Target, a HEPN AbiU2-like domain-containing protein from Gammaproteobacteria: MSQIDTLESFFSETIQKMERQFTSHEFFLKLLHSHQSEYVAALASYSDPMPFRKLHCALTECLKKLDGKSITVQQTNYPSRDIFGIASTTTLWRKK

Starting design, an 83-residue minibinder: MKLTEKKKEEIRLLLKFAENFEALREAIEKLLKEPSSKEEAIDYLREAMKKENSHQAKEIAFILAVILFGDEFPEEFKKIINE

Predicted complex (target, then binder):
């Protein structure tokens, strides 16, 4: 079971903790705080100097698998601050 | 400040990302020697972030802060990153 698969196994419970609407960035931050050890292990599995981008892209693909099921896309290219507080864009999700 | 072995191992896992950031690497080494206080640990990270002019270094410093303090620290640290 990969580090990404391990984090994905927490998605259902993590979504339950989120507000009715949430961004991907807010979701990643919740994962980090709720499953710190697993997040750090996943981050450390990358040898690339930009590990956050690769990790968060992989987690976004996992979230997309839930589109139309437990969550739905509310808006794409939604202005948001990333987990570091830097201006960015992301997907705004809504819980079903 | 006491650190569990689990937290120390997590911090050590991040050392490879600090390879090219001398000030960040030094801060990590100081953190592993268990700072005398929470405030001292924050100061080590703050000083490293002042010396490192790289978003990558600041991102790793943020994760270090989460390992050390959980969610009670992130708001103050986000402010530092945005400067």
């Amino acid at each position: 079971m990969s580090q990404i698969d391990t984090l994905e196994s927490f998605f259902s419970e993590t979504i339950q903790k989120m507000e009715r609407q949430f961004t991907s960035h807010e979701f990643f931050l919740k994962l980090l705080h709720s499953h710190q050890s697993e997040y750090v292990a996943a981050l450390a599995s990358y040898s690339d100097p930009m590990p956050f981008r690769k990790l968060h892209c992989a987690l976004t693909e996992c979230l997309k698998k839930l589109d139309g099921k437990s969550i739905t896309v509310q808006q794409t290219n939604y202005p948001s601050r990333d987990i570091f507080g830097i201006a960015s864009t992301t997907t705004l999700w809504r819980k079903k | 400040m006491k650190l569990t072995e689990k937290k120390k191992e997590e911090i050590r896992l991040l050392l490879k990302f600090a390879e090219n950031f001398e000030a960040l690497r030094e801060a990590i080494e100081k953190l592993l020697k268990e700072p005398s206080s929470k405030e001292e640990a924050i100061d080590y990270l703050r000083e490293a972030m002042k010396k490192e002019n790289s978003h990558q270094a600041k991102e790793i410093a943020f994760i270090l802060a989460v390992i050390l303090f959980g969610d009670e620290f992130p708001e103050e640290f986000k402010k530092i990153i945005n400067e």

The site on the target comprised a helical stretch from L32 to S45, a loop leading to P51 and F52, and a patch from I83 to I86. Binder helix 1 lay along target S37, V40 and A44, while binder helix 4 covered target L32, F52 and F84.

All structures and changes in binding described here were computed, and none was measured. Each variant was made from and compared with the reference, the best design up to that point. Swaps were always in the binder, and the residues they contacted belonged to the target.

## Variant 1

K6E, F17W and I81M were combined. Binder K6 had hydrogen-bonded to S37, F17 had rested on L43, A44 and P51, and I81 had grazed F84. Compared with the reference, the swaps produced far looser predicted binding. E6 kept the bond and M81 met F84, but W17 left L43 and A44 for the Y46 to P49 loop, suggesting that tryptophan was too large for the original spot.

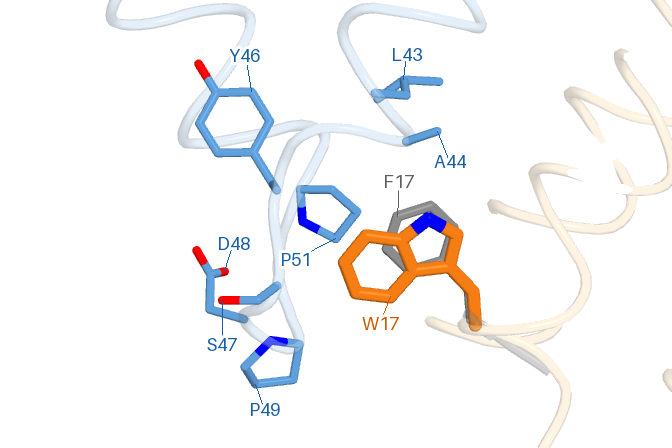
F17W near target L43, A44, Y46 and P51, with the old side chain gray, the new one orange and target residues blue. Here and below, any dashes link polar atoms that lie close in one sampled model; a bond that most other predictions lack is treated as absent in the text.

## Variant 2

K6Q, F62H and I81A altered the lysine bonded to S37, the ring lying against L29, I83 and F84, and a marginal neighbor of F84. The prediction was far worse. No reliable pose emerged, although a polar histidine may have suited that hydrophobic patch poorly.

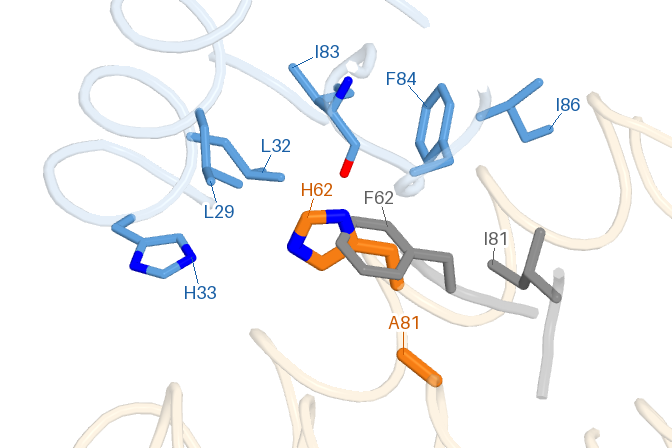
F62H and I81A beside target L29, I83 and F84.

## Variant 3

The swaps were K16L, H55W and I67G. Binder K16 had bonded to the backbone of A44 and Y46, H55 had touched I86, and I67 had met Q36 and V40. Their effect was to reduce predicted binding sharply. The binder could not be placed with confidence. Glycine removes packing and tends to destabilize helices, but its share was not isolated.

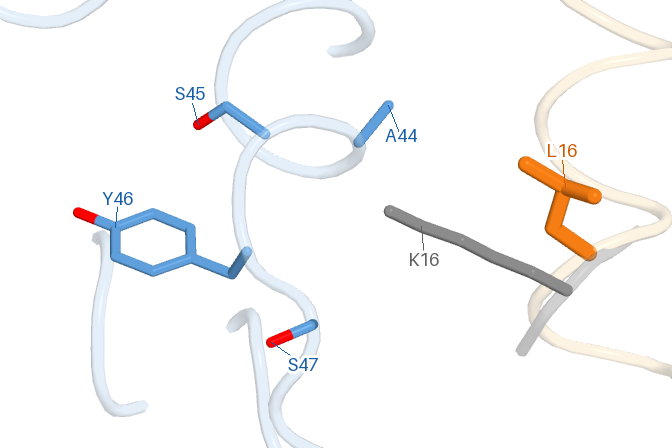
K16L beside target A44, S45, Y46 and S47.

## Variant 4

K16R, F62Y and I63K changed the backbone-bonding lysine, the ring on L29, I83 and F84, and the isoleucine against L32 and F52. The change hurt predicted binding badly and left the pose uncertain. Placing a charged lysine between hydrophobic side chains was a plausible cause.

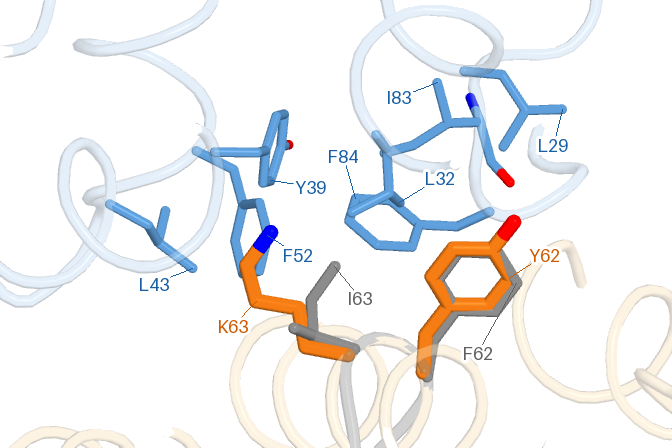
I63K and F62Y laid onto the earlier design's pose, near target L32, F52 and F84.

## Variant 5

L14F, I81L and N82H replaced peripheral residues: L14 had brushed V40 and L43, I81 had grazed F84, and N82 had skirted F84 to I86. Modelled binding was much looser than for the reference. F14 pressed on V40 and L43, L81 remained marginal, and H82 bonded to the G85 backbone. Binder E10, I60 and V66 lost packing, so added bulk may have shifted the interface.

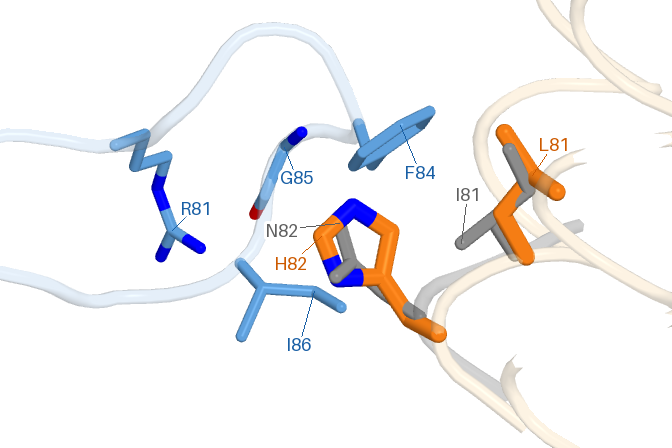
N82H and I81L beside target F84, G85 and I86.

## Variant 6

V66F enlarged a helix 4 residue that had touched L32 and H33. It was predicted to bind worse. F66 kept both partners and reached Q36, which binder I67 no longer touched. This exchange did not clearly explain the loss.

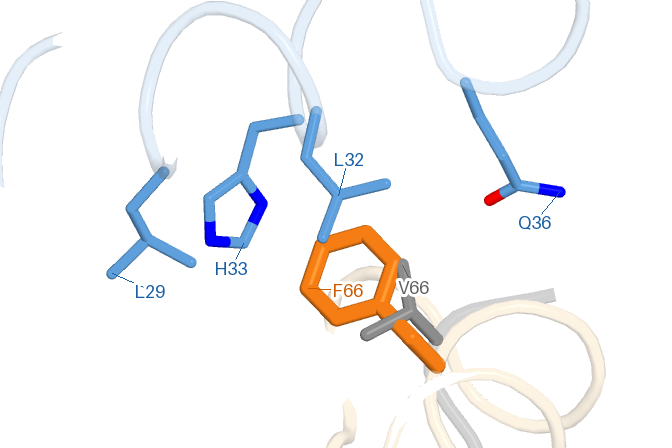
V66F among target L29, L32, H33 and Q36.

## Variant 7

L14Q, E59A and D71S came together. Binder E59 had lain against F52 and F84, whereas L14 had only brushed V40 and L43, and loop residue D71 had grazed H33. The swaps greatly reduced expected binding, and no dependable pose was found. Lost packing at position 59 or added polarity at position 14 could have contributed.

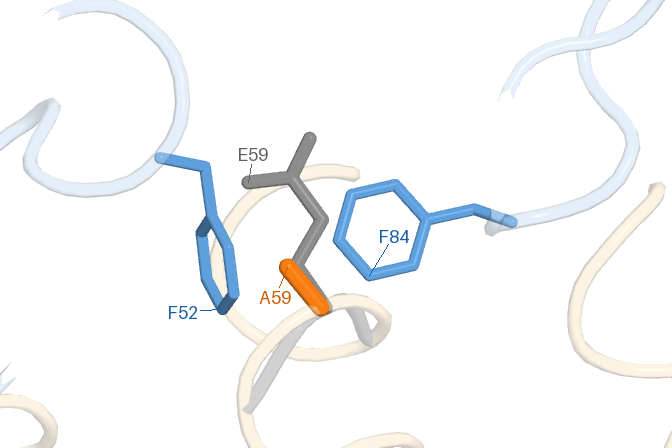
E59A laid onto the earlier design's pose, beside target F52 and F84.

## Variant 8

K78I replaced a helix 5 lysine at the fringe of L29, I83 and F84. The change hurt predicted binding. I78 made no stable contact, so its hydrophobicity apparently bought no packing, though the cause of the loss remained unclear.

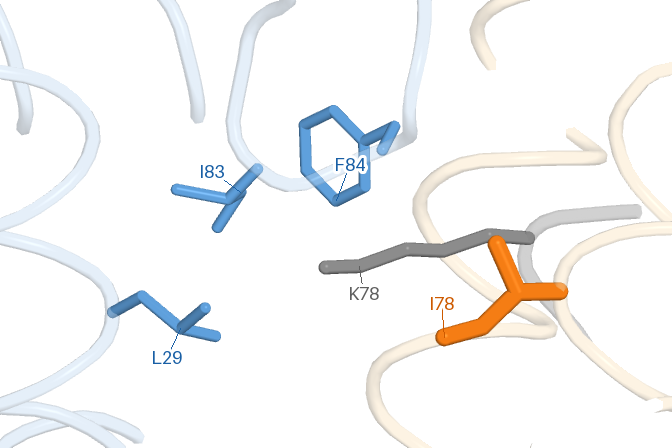
K78I near target L29, I83 and F84.

## Variant 9

Q56Y, E59V and I81F were combined. Binder Q56 had skimmed P49 and M50, E59 had met F52 and F84, and I81 had grazed F84. Relative to the reference, computed binding was far looser. Y56 reached F52, V59 kept both partners, and F81 stayed marginal. Binder F62 lost I83 and gained L32, perhaps because the new rings disturbed the seating of helix 4.

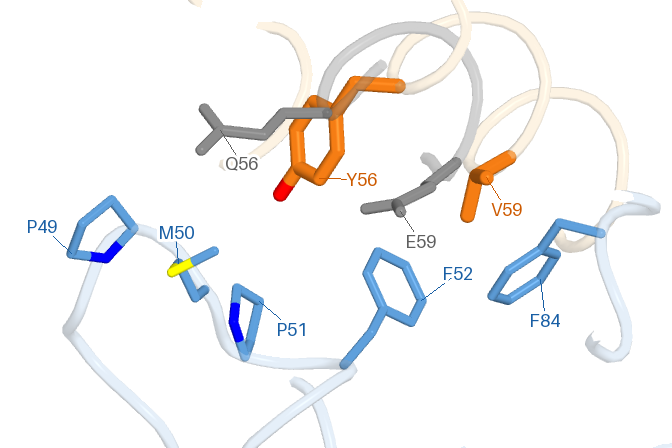
Q56Y and E59V near target P49, M50, F52 and F84.

## Variant 10

The swaps were F17V, E59L and V66W. Binder F17 had covered L43, A44 and P51, E59 had touched F52 and F84, and V66 had met L32 and H33. The predicted outcome was worse. L59 kept its partners, but V17 lost P51 and W66 lost L32, either of which may have mattered.

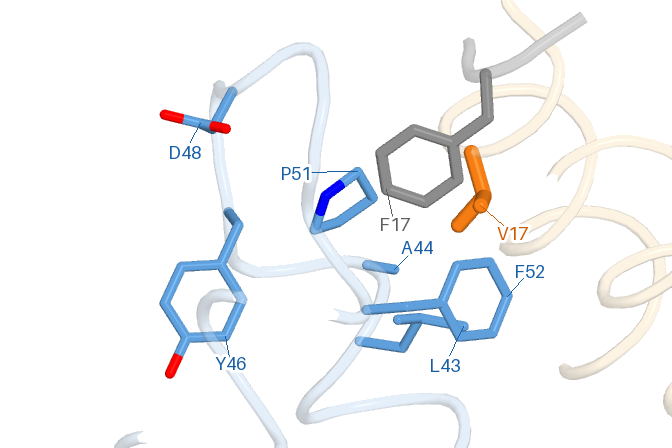
F17V beside target L43, A44 and P51.

## Variant 11

E59Q exchanged the helix 4 acid lying against F52 and F84 for its amide. Its effect was to boost predicted binding, and this variant replaced the starting design as the reference. Q59 touched the same rings, so the gain probably came from removing a charge beside nonpolar surface while preserving shape. Alanine, valine and leucine had also removed the charge, but with different shapes and accompanying swaps.

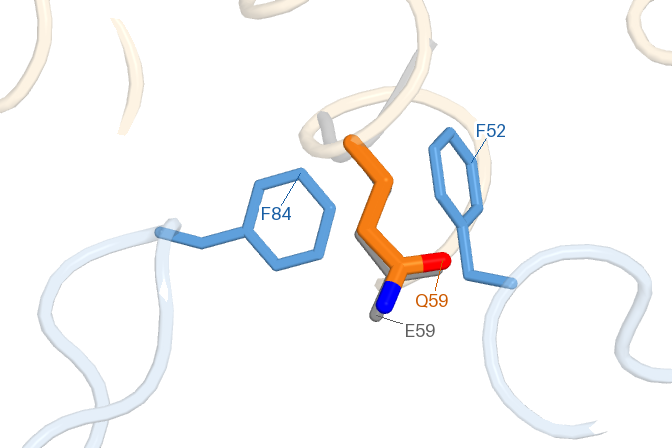
E59Q beside target F52 and F84.

## Variant 12

E10M replaced a helix 1 glutamate that had hydrogen-bonded to Q36 and S37 and touched V40. The change was roughly neutral for predicted binding and was not kept. M10 lay against all three, and the binder V66 backbone bonded to Q36, possibly offsetting the lost bonds.

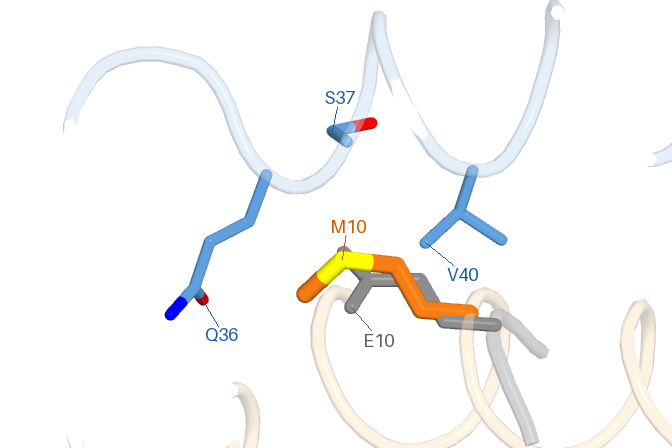
E10M beside target Q36, S37 and V40.

## Variant 13

E10L, F62V and I63F were combined. In the reference, E10 had engaged Q36, S37 and V40, F62 had touched F84, and I63 had met L32 and F52. The swaps produced far looser modelled binding. L10 and V62 kept those neighbors, while F63 added Y39, V40 and L43. Crowding at position 63 or loss of the ring at 62 may have outweighed the wider contact.

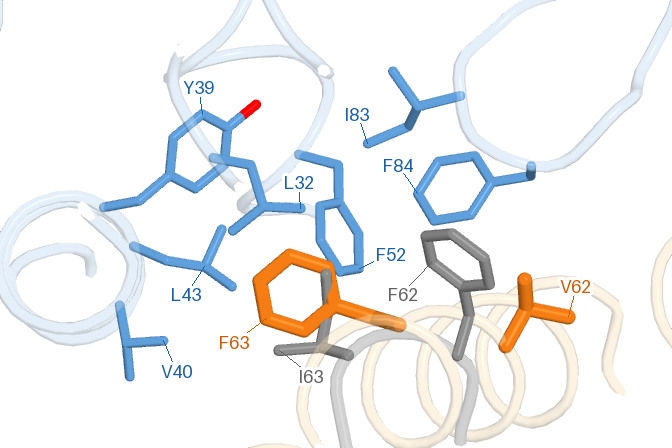
I63F and F62V among target L32, Y39, L43, F52 and F84.

## Variant 14

I80V shortened a helix 5 residue with no lasting target contact. The prediction showed essentially no difference, and the reference stood. V80 also made no stable contact, consistent with a position outside the interface.

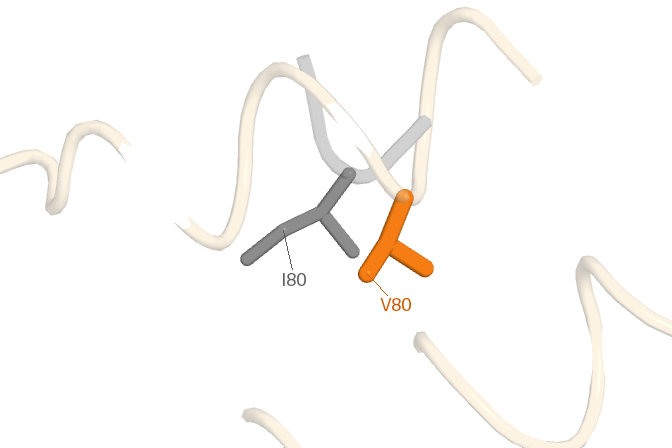
I80V, with no target residue close enough to be drawn.

## Variant 15

E10M and I63L were joined by S37T, in a binder loop without stable target contact. Binder E10 had engaged target Q36, S37 and V40, and I63 had touched L32 and F52. The swaps left predicted binding about as it was and were not retained. M10 kept its neighbors without the hydrogen bonds, T37 remained uninvolved, and L63 added Y39, suggesting that leucine was tolerated.

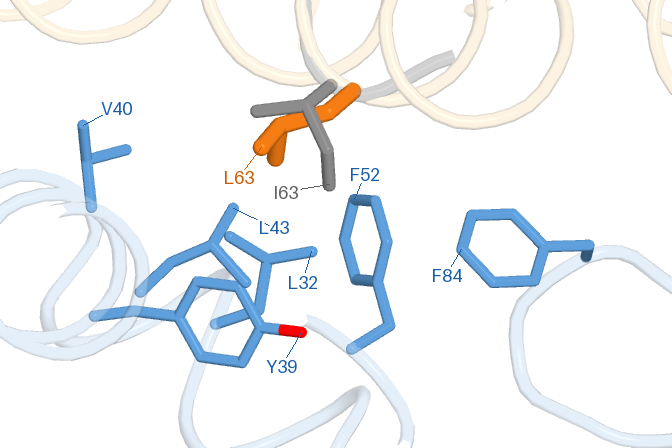
I63L among target L32, Y39 and F52.

## Variant 16

The swaps were Q56T, I63L and K78Y. Binder Q56 had bonded to D48 and touched P51, I63 had met L32 and F52, and K78 had lacked a stable contact. The change helped predicted binding, and all three swaps entered the reference.

T56 bonded to the P49 backbone while staying on P51, and L63 kept both partners. Y78 lay against F84 and G85, and binder I81 also settled on F84. A tyrosine ring extending the interface was a plausible source of the gain, as was the backbone bond, but no swap was tested alone.

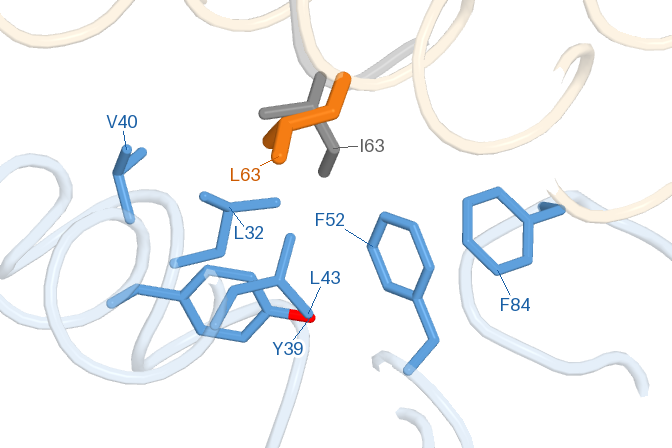
I63L near target L32, F52 and F84.

## Variant 17

E10M was applied to the new reference, where E10 still bonded to Q36 and S37 and touched V40. It produced roughly equivalent predicted binding and was not adopted. M10 covered the same residues, again suggesting that packing could substitute for these hydrogen bonds.

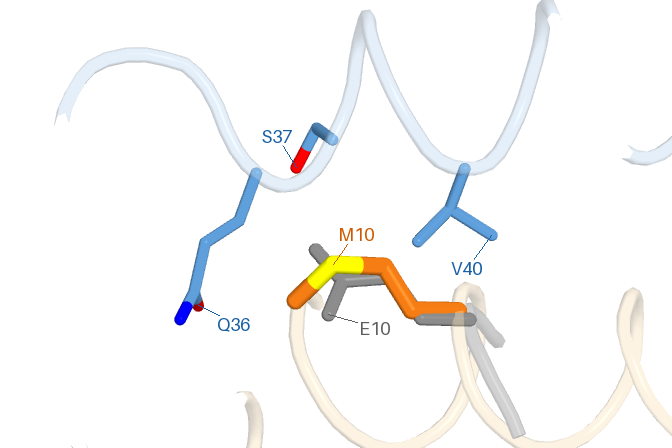
E10M near target Q36, S37 and V40.

## Variant 18

K6E, E10L and F17L all lay in helix 1. Binder K6 had grazed S37, E10 had engaged Q36, S37 and V40, and F17 had covered L43, A44 and P51. Little difference was predicted, and the reference stood. E6 bonded to S37, and both leucines preserved the packing partners. Binder K16 lost its bonds to the target backbone, which thus appeared dispensable or compensated.

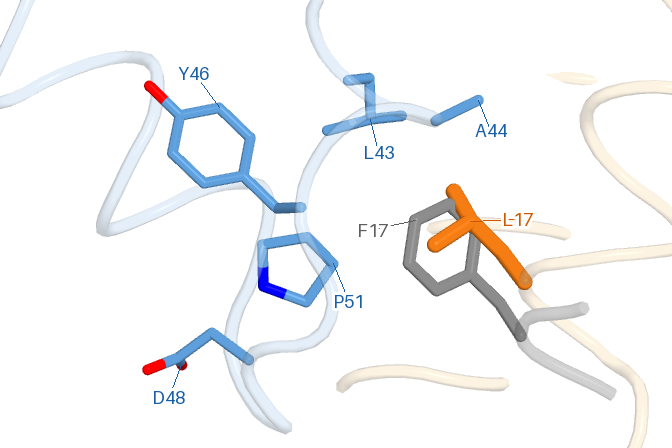
F17L beside target L43, A44 and P51.

## Variant 19

V66Y replaced a valine that by then touched only L32. It left expected binding about as it was and was not kept. Y66 lay against L32 and H33 and hydrogen-bonded to H33, while binder T56 gained a bond to D48. The hydroxyl may explain why tyrosine was tolerated when phenylalanine was not, although the references differed.

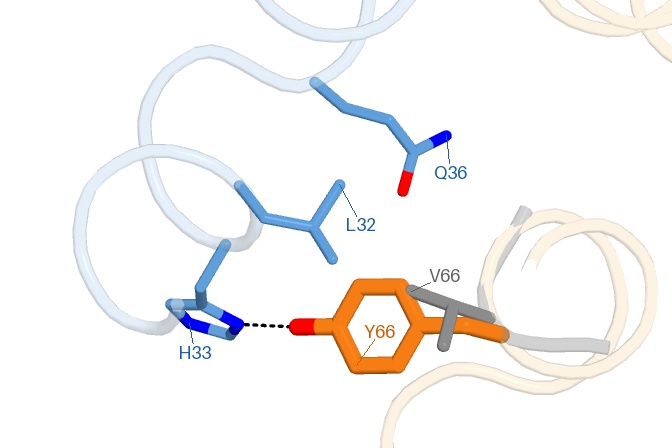
V66Y beside target L32, H33 and Q36.

## Final design

Variant 16 was the best overall, carrying Q56T, E59Q, I63L and K78Y: MKLTEKKKEEIRLLLKFAENFEALREAIEKLLKEPSSKEEAIDYLREAMKKENSHTAKQIAFLLAVILFGDEFPEEFYKIINE

It was predicted to bind far better than the starting design, with a confidently modelled interface.

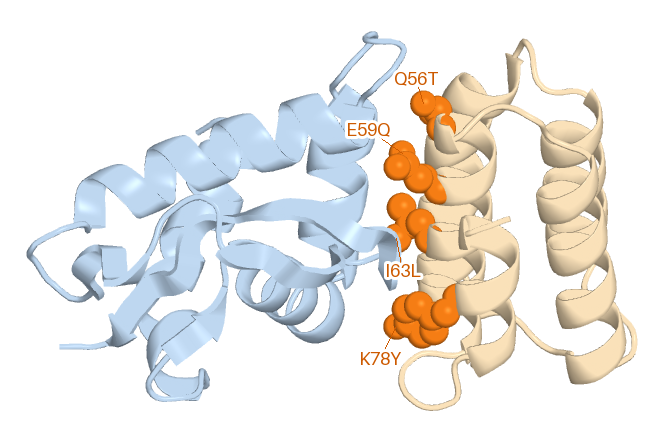
The final complex, with the target pale blue, the binder pale orange and side chains that differ from the start as orange spheres.

The predictions favored a largely hydrophobic interface. Binder L13, L14 and F17 covered target V40, L43, A44 and P51, while binder I60, F62, L63, V66 and I67 covered target L32, Q36, V40, F52 and F84. The clearest preference was for neutral glutamine over glutamate at binder position 59, beside the target's two phenylalanines. Threonine at 56, leucine at 63 and tyrosine at 78 were favored as a set. Position 10 accepted either hydrogen bonding or nonpolar packing, position 17 phenylalanine or leucine, and position 66 valine or tyrosine.

The predictions disfavored phenylalanine at binder position 66 and isoleucine at 78 as single swaps. Less certainly, because other swaps accompanied them, they argued against tryptophan or valine at 17, replacing F62, a charge or ring at 63, and glycine at 67. Matching size and polarity to the local surface appeared to matter more than touching additional target residues.